# Changing a nanobody against an E. coli LprI family protein

Target, a lysozyme inhibitor LprI family protein from Escherichia coli: MQYKAEKLSAIVDKERALYLKKAKDRMRELYKDPEYQRMHEISEKEVIKKIDISDNAFKKYRKNQCDAAYNYWDGHYKIFKYHECYIRITQNRTHEIWNDFLTYPDSTPPILPEPQFRPMPD

Starting nanobody binder, numbered sequentially along its chain: EVQLLESGGGLVQPGGSLRLSCAASGRISNILVMAWFRQAPGKERELVSEIILGEIIEYADSVKGRFTISRDNSKNTLYLQMNSLKPEDTAVYYCNALLMEGSDITDYWGQGTLVTVSS

All structures and binding effects here are computed, not measured.

## Leucine in place of Ile105

The binder's Ile105, in CDR3, lies against target Leu8 and Pro121, and its backbone hydrogen-bonds to Lys4. Does leucine make binding stronger or weaker?

Prediction: Stronger, so this design becomes the baseline. Leu105 keeps the hydrogen bond and leans on Lys4, while binder Met100 gains target Leu8 and Pro121. Better shared packing may outweigh binder Asp104's lost salt bridge to Lys4.

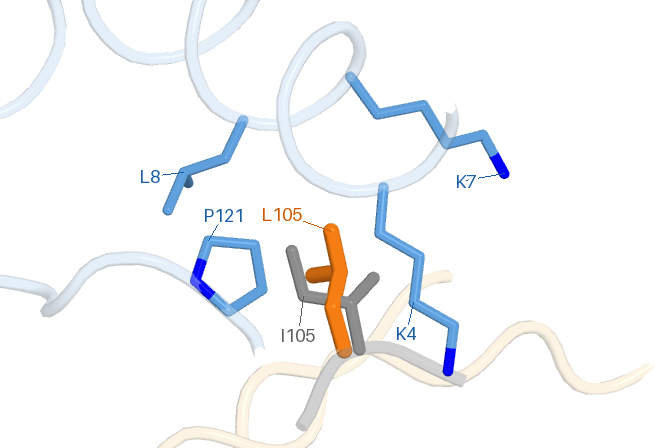
Leucine in place of Ile105 near Lys4, Leu8 and Pro121, with the old side chain gray, the new orange and target residues blue. Throughout, dashed lines are the polar contacts of just the one model drawn; only those that persist from model to model count as bonds in the text.

## Alanine in place of Met100

Binder Met100, in CDR3, touches target Leu8, Pro119 and Pro121. What would you expect from alanine?

Prediction: Expect weaker binding. Ala100 only grazes target Arg118, and is probably too short to fill the space.

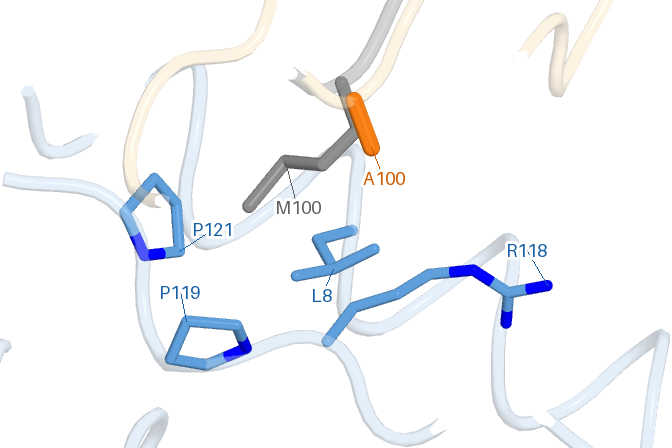
Alanine in place of Met100, near target Leu8, Pro119 and Pro121.

## Glutamate in place of Leu105

Binder Leu105 rests on target Lys4. In short, what is glutamate's expected effect?

Prediction: Much diminished binding. Glu105 still touches Lys4 but loses the backbone hydrogen bond, and binder Met100 leaves both target prolines. Although binder Asp104 regains its salt bridge, a charge seems to disrupt this nonpolar cluster.

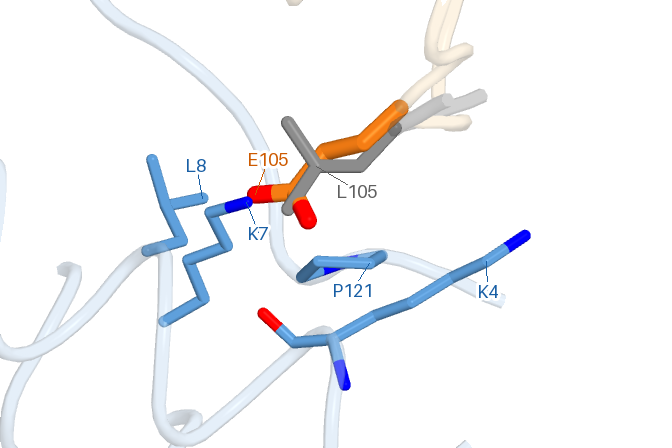
Glutamate in place of Leu105, near target Lys4 and Leu8.

## Methionine in place of Leu53, serine in place of Leu105

Binder Leu53, in CDR2, meets the target's helix at Ile11 and Glu15, while Leu105 holds Lys4. What's the verdict on methionine and serine?

Prediction: Very unfavourable, with much weaker binding. The binder cannot be placed reliably, so no contacts explain the loss or single out either change.

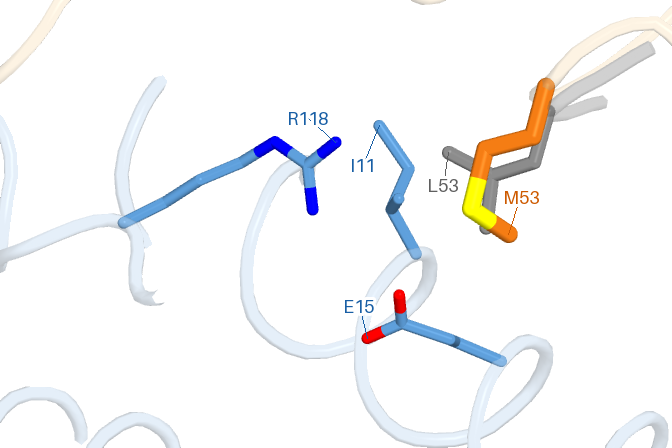
Methionine in place of Leu53, near target Ile11 and Glu15.

## Valine in place of Leu53, glutamate in place of Asp107

Binder Leu53 touches target Ile11 and Glu15; Asp107, in CDR3, forms a salt bridge with Lys7. Are valine and glutamate likely to strengthen binding?

Prediction: No, they probably weaken it. Glu107 keeps the bridge, but Val53 hardly reaches the target, making its shortness the likelier cause.

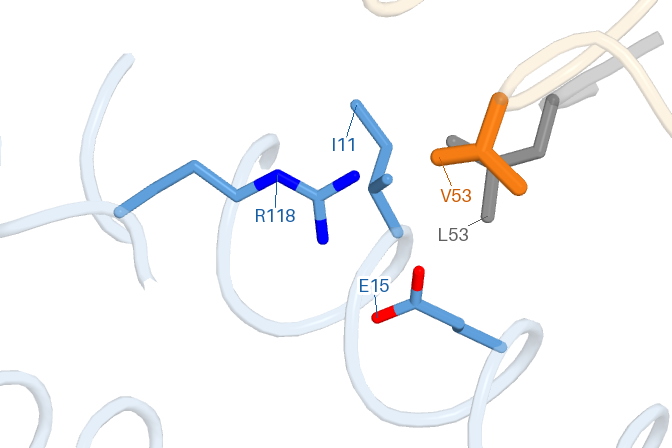
Valine in place of Leu53, near target Ile11, Glu15 and Arg118.

## Valine in place of Ile56, serine in place of Glu58

In the binder's CDR2, Ile56 covers target Lys14 and Leu18, and Glu58 forms a salt bridge with Lys14. Claim: valine and serine improve on the baseline. Agree or disagree?

Prediction: Disagree; the design binds worse. Val56 keeps only Leu18, and Ser58 makes no lasting contact. Both release Lys14, so either could be responsible.

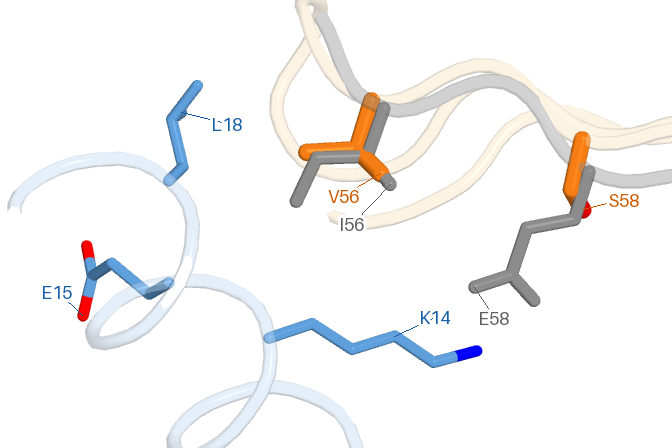
Valine in place of Ile56 and serine in place of Glu58, near target Lys14 and Leu18.

## Methionine in place of Glu55, arginine in place of Ser103

Binder Glu55, in CDR2, touches target Leu18; Ser103, in CDR3, hydrogen-bonds to the target's last residue, Asp122. With methionine and arginine, is binding stronger or weaker?

Prediction: Stronger, and both changes enter the baseline. Met55 spreads across the largely nonpolar Leu18, Tyr19 and Pro113. Arg103 keeps the backbone bond to Asp122, adds a salt bridge to it, touches Pro119 and hydrogen-bonds to Met120's backbone. Either or both could supply the gain.

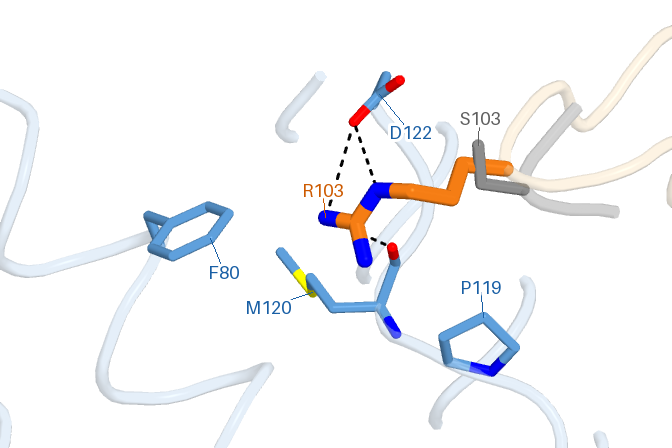
Arginine in place of Ser103, near target Pro119, Met120 and Asp122.

## Tryptophan in place of Leu32, tyrosine in place of Arg103

Binder Leu32, in CDR1, now rests on target Arg118, while Arg103 grips the target's tail. What would you expect from tryptophan and tyrosine?

Prediction: Expect far weaker binding. Trp32 adds target Leu8, Ile11 and Val12, but Tyr103 touches only Pro121. The lost polar bonds or tryptophan's bulk could be to blame.

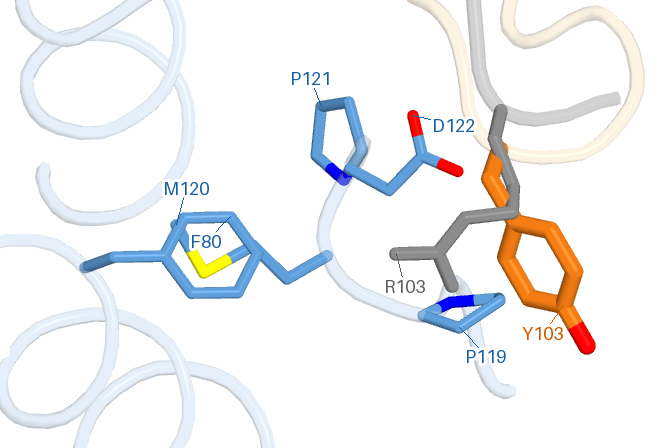
Tyrosine in place of Arg103, near target Pro121 and Asp122.

## Leucine in place of Ile52, aspartate in place of Ile56

In the binder's CDR2, Ile52 touches target Ile11 and Lys14, and Ile56 touches Lys14 and Leu18. Briefly, how should leucine and aspartate affect binding?

Prediction: They should diminish it greatly. Leu52 keeps both contacts, whereas Asp56 retains only Leu18. Suspicion falls on the charge beside that greasy residue, though it isn't isolated here.

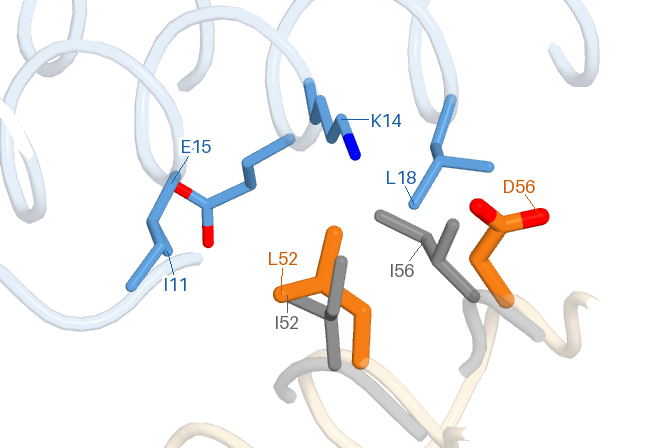
Leucine in place of Ile52 and aspartate in place of Ile56, near target Ile11, Lys14 and Leu18.

## Glutamine in place of Leu98 and Asp107

In the binder's CDR3, Leu98 lies against target Lys7, and Asp107 pairs with its charge. What's the verdict on two glutamines?

Prediction: Unfavourable, with weaker binding. Gln98 touches and hydrogen-bonds to Lys7, while Gln107 merely brushes target Tyr3. The new bond may not repay the lost salt bridge.

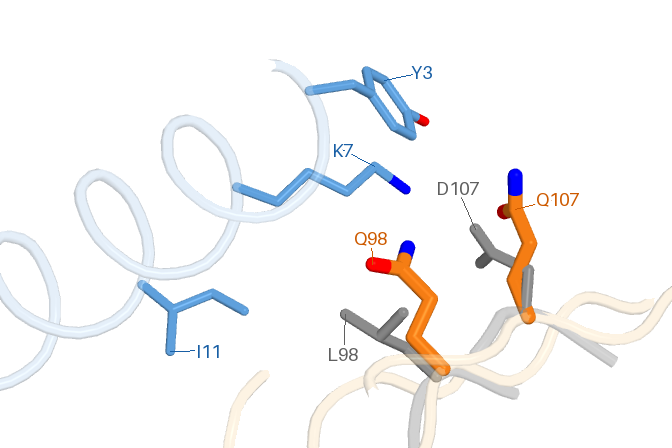
Glutamine in place of Leu98 and Asp107, near target Tyr3 and Lys7.

## Valine in place of Ile56, serine in place of Arg103

Binder Ile56 spans target Lys14 and Leu18; Arg103 engages Pro119, Met120 and Asp122. Are valine and serine likely to strengthen binding?

Prediction: No, they probably weaken it. Val56 again misses Lys14, and Ser103 keeps only hydrogen bonds to Asp122. Both shorter side chains may contribute.

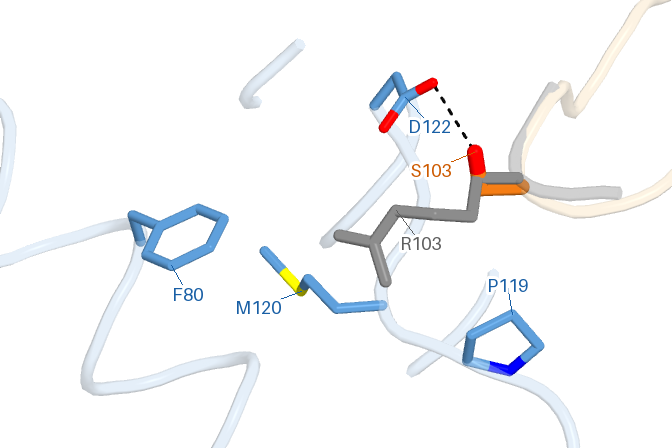
Serine in place of Arg103, near target Met120 and Asp122.

## Lysine in place of Leu53, aspartate in place of Gly102

Binder Leu53 touches target Ile11 and Glu15; Gly102, in CDR3, skims Pro119. Claim: lysine and aspartate make a better binder. Agree or disagree?

Prediction: Disagree; it binds far worse. Lys53 forms a salt bridge with Glu15 but leaves Ile11 and nears the target's positive Arg118. Asp102 finds no stable partner. Repulsion and lost packing are plausible causes, but the changes cannot be separated.

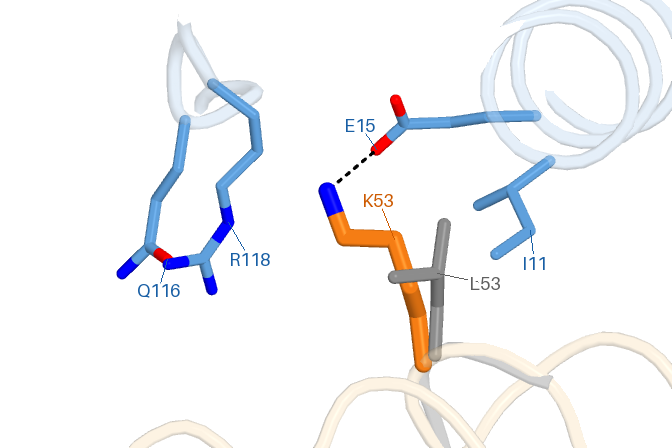
Lysine in place of Leu53, near target Ile11, Glu15 and Arg118.

## Glutamine in place of Met100

Binder Met100 now sits against target Pro119 and Pro121. Does glutamine make binding stronger or weaker?

Prediction: Neither; about equal, so the baseline keeps methionine. Gln100 hydrogen-bonds to Pro119's backbone, perhaps offsetting the lost packing. Given alanine's result, reach seems to matter more than greasiness here.

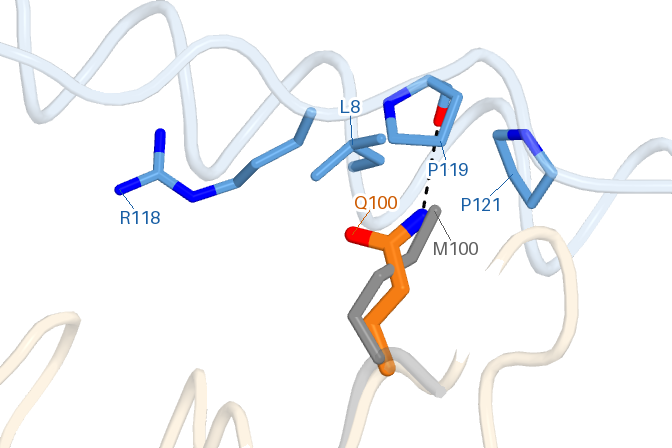
Glutamine in place of Met100, near target Pro119 and Pro121.

## Aspartate in place of Glu50, glutamate in place of Ile56

In the binder's CDR2, Glu50 grazes target Lys14, and Ile56 covers Lys14 and Leu18. What would you expect from aspartate and glutamate?

Prediction: Expect much weaker binding. Asp50 has no consistent contact, Glu56 scarcely meets Leu18, and binder Ile52, Met55 and Leu98 each lose a contact. Losing isoleucine's nonpolar surface is the likelier cause.

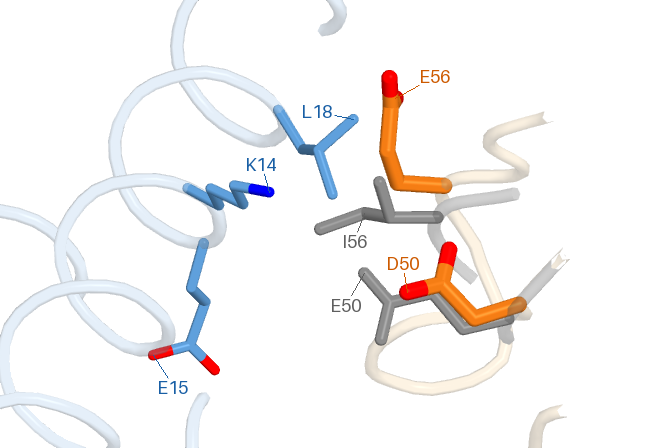
Glutamate in place of Ile56 and aspartate in place of Glu50, near target Lys14 and Leu18.

## Histidine in place of Leu53

Binder Leu53 lies against target Ile11 and Glu15. In short, what is histidine's expected effect?

Prediction: Sharply diminished binding. His53 keeps Glu15 and hydrogen-bonds to target Arg118, but gives up Ile11. As with valine and lysine, the loss suggests that close packing against Ile11 matters.

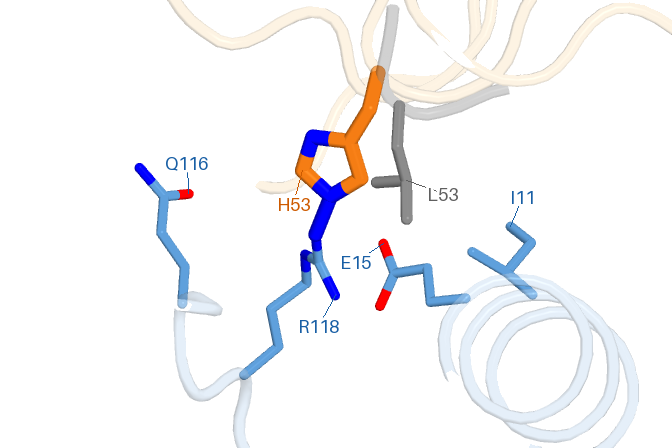
Histidine in place of Leu53, near target Ile11, Glu15 and Arg118.

## Tryptophan in place of Leu32

Binder Leu32 touches target Arg118. What's the verdict on tryptophan alone?

Prediction: Very unfavourable, with much weaker binding. Trp32 keeps Arg118 and adds Leu8 and Ile11, so the contacts don't explain the drop; the ring may be too bulky. This change could account for the earlier loss alongside Tyr103.

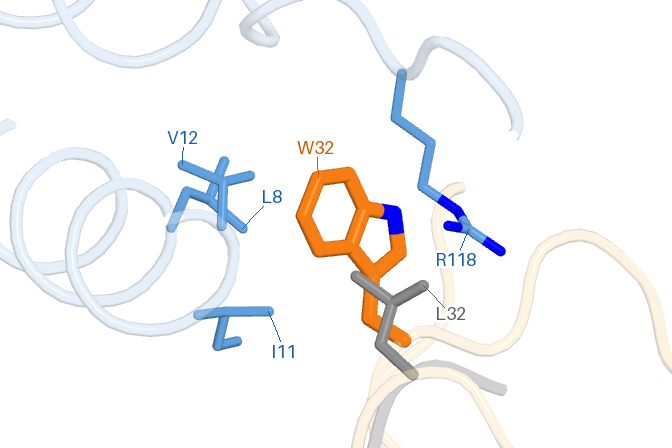
Tryptophan in place of Leu32, near target Leu8, Ile11 and Arg118.

## Aspartate in place of Ile56

Binder Ile56 covers target Lys14 and Leu18. Is aspartate alone likely to strengthen binding?

Prediction: No, it probably weakens it greatly. Asp56 forms a salt bridge with Lys14 and still touches Leu18, while binder Met55 loses target Pro113. With valine and glutamate also appearing in poorer designs, this site seems to need isoleucine's full nonpolar bulk.

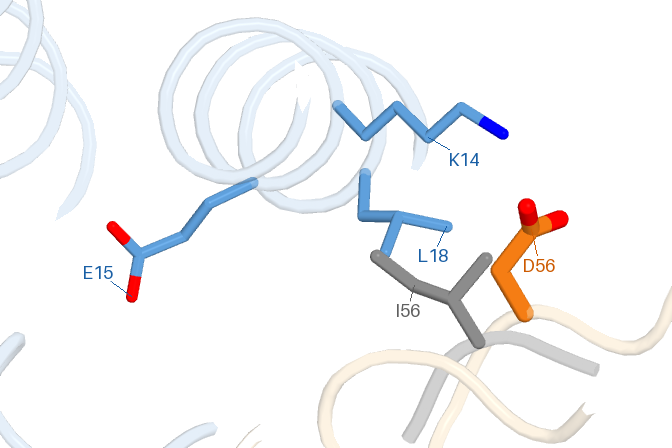
Aspartate in place of Ile56, near target Lys14 and Leu18.

## Threonine in place of Leu32

Binder Leu32 rests on target Arg118. Claim: threonine beats the baseline. Agree or disagree?

Prediction: Disagree; it binds worse. Thr32 trades Arg118 for target Ile11. With both smaller and larger residues faring worse, leucine's size seems well matched.

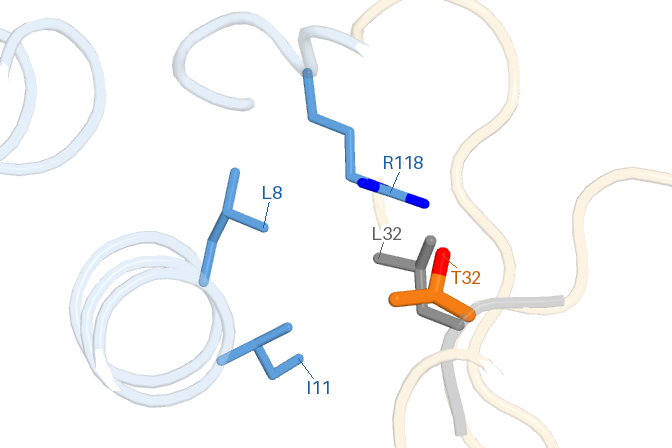
Threonine in place of Leu32, near target Ile11 and Arg118.

## The overall best design

The best design carries Met55, Arg103 and Leu105. It has a confidently modelled interface and is predicted to bind far better than the starting nanobody.

Its sequence: EVQLLESGGGLVQPGGSLRLSCAASGRISNILVMAWFRQAPGKERELVSEIILGMIIEYADSVKGRFTISRDNSKNTLYLQMNSLKPEDTAVYYCNALLMEGRDLTDYWGQGTLVTVSS

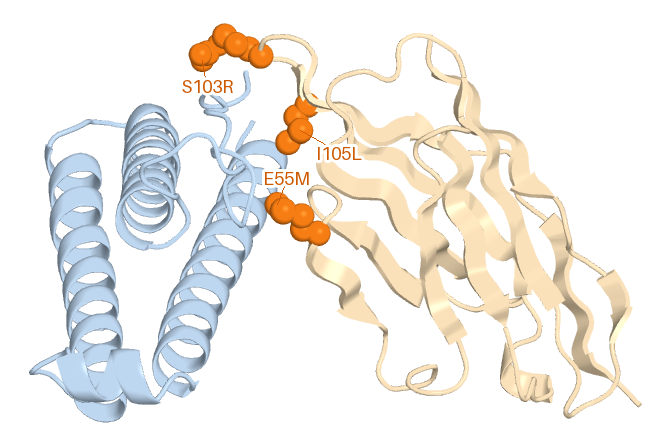
The final complex, with the target pale blue, the binder pale orange and side chains that differ from the start as orange spheres.

## What this target wants

Along the target's helix, the predictions favor nonpolar binder side chains: Leu53 on Ile11, beside Val33 and Ile52, and Ile56 on Lys14 and Leu18. Met55, though introduced only together with Arg103, extends this patch to Tyr19 and Pro113. Binder Glu58 and Asp107 supply salt bridges to Lys14 and Lys7.

Toward the target's tail, they favor binder Leu32 against Arg118, methionine or glutamine at 100 beside Pro119, Arg103 pairing with Asp122, and Leu105 between Lys4 and Pro121.

They disfavor acidic residues at binder positions 56 and 105, histidine at 53, tryptophan or threonine at 32, and alanine at 100. Here, a new salt bridge or hydrogen bond seldom makes up for well-fitted nonpolar packing in the predictions.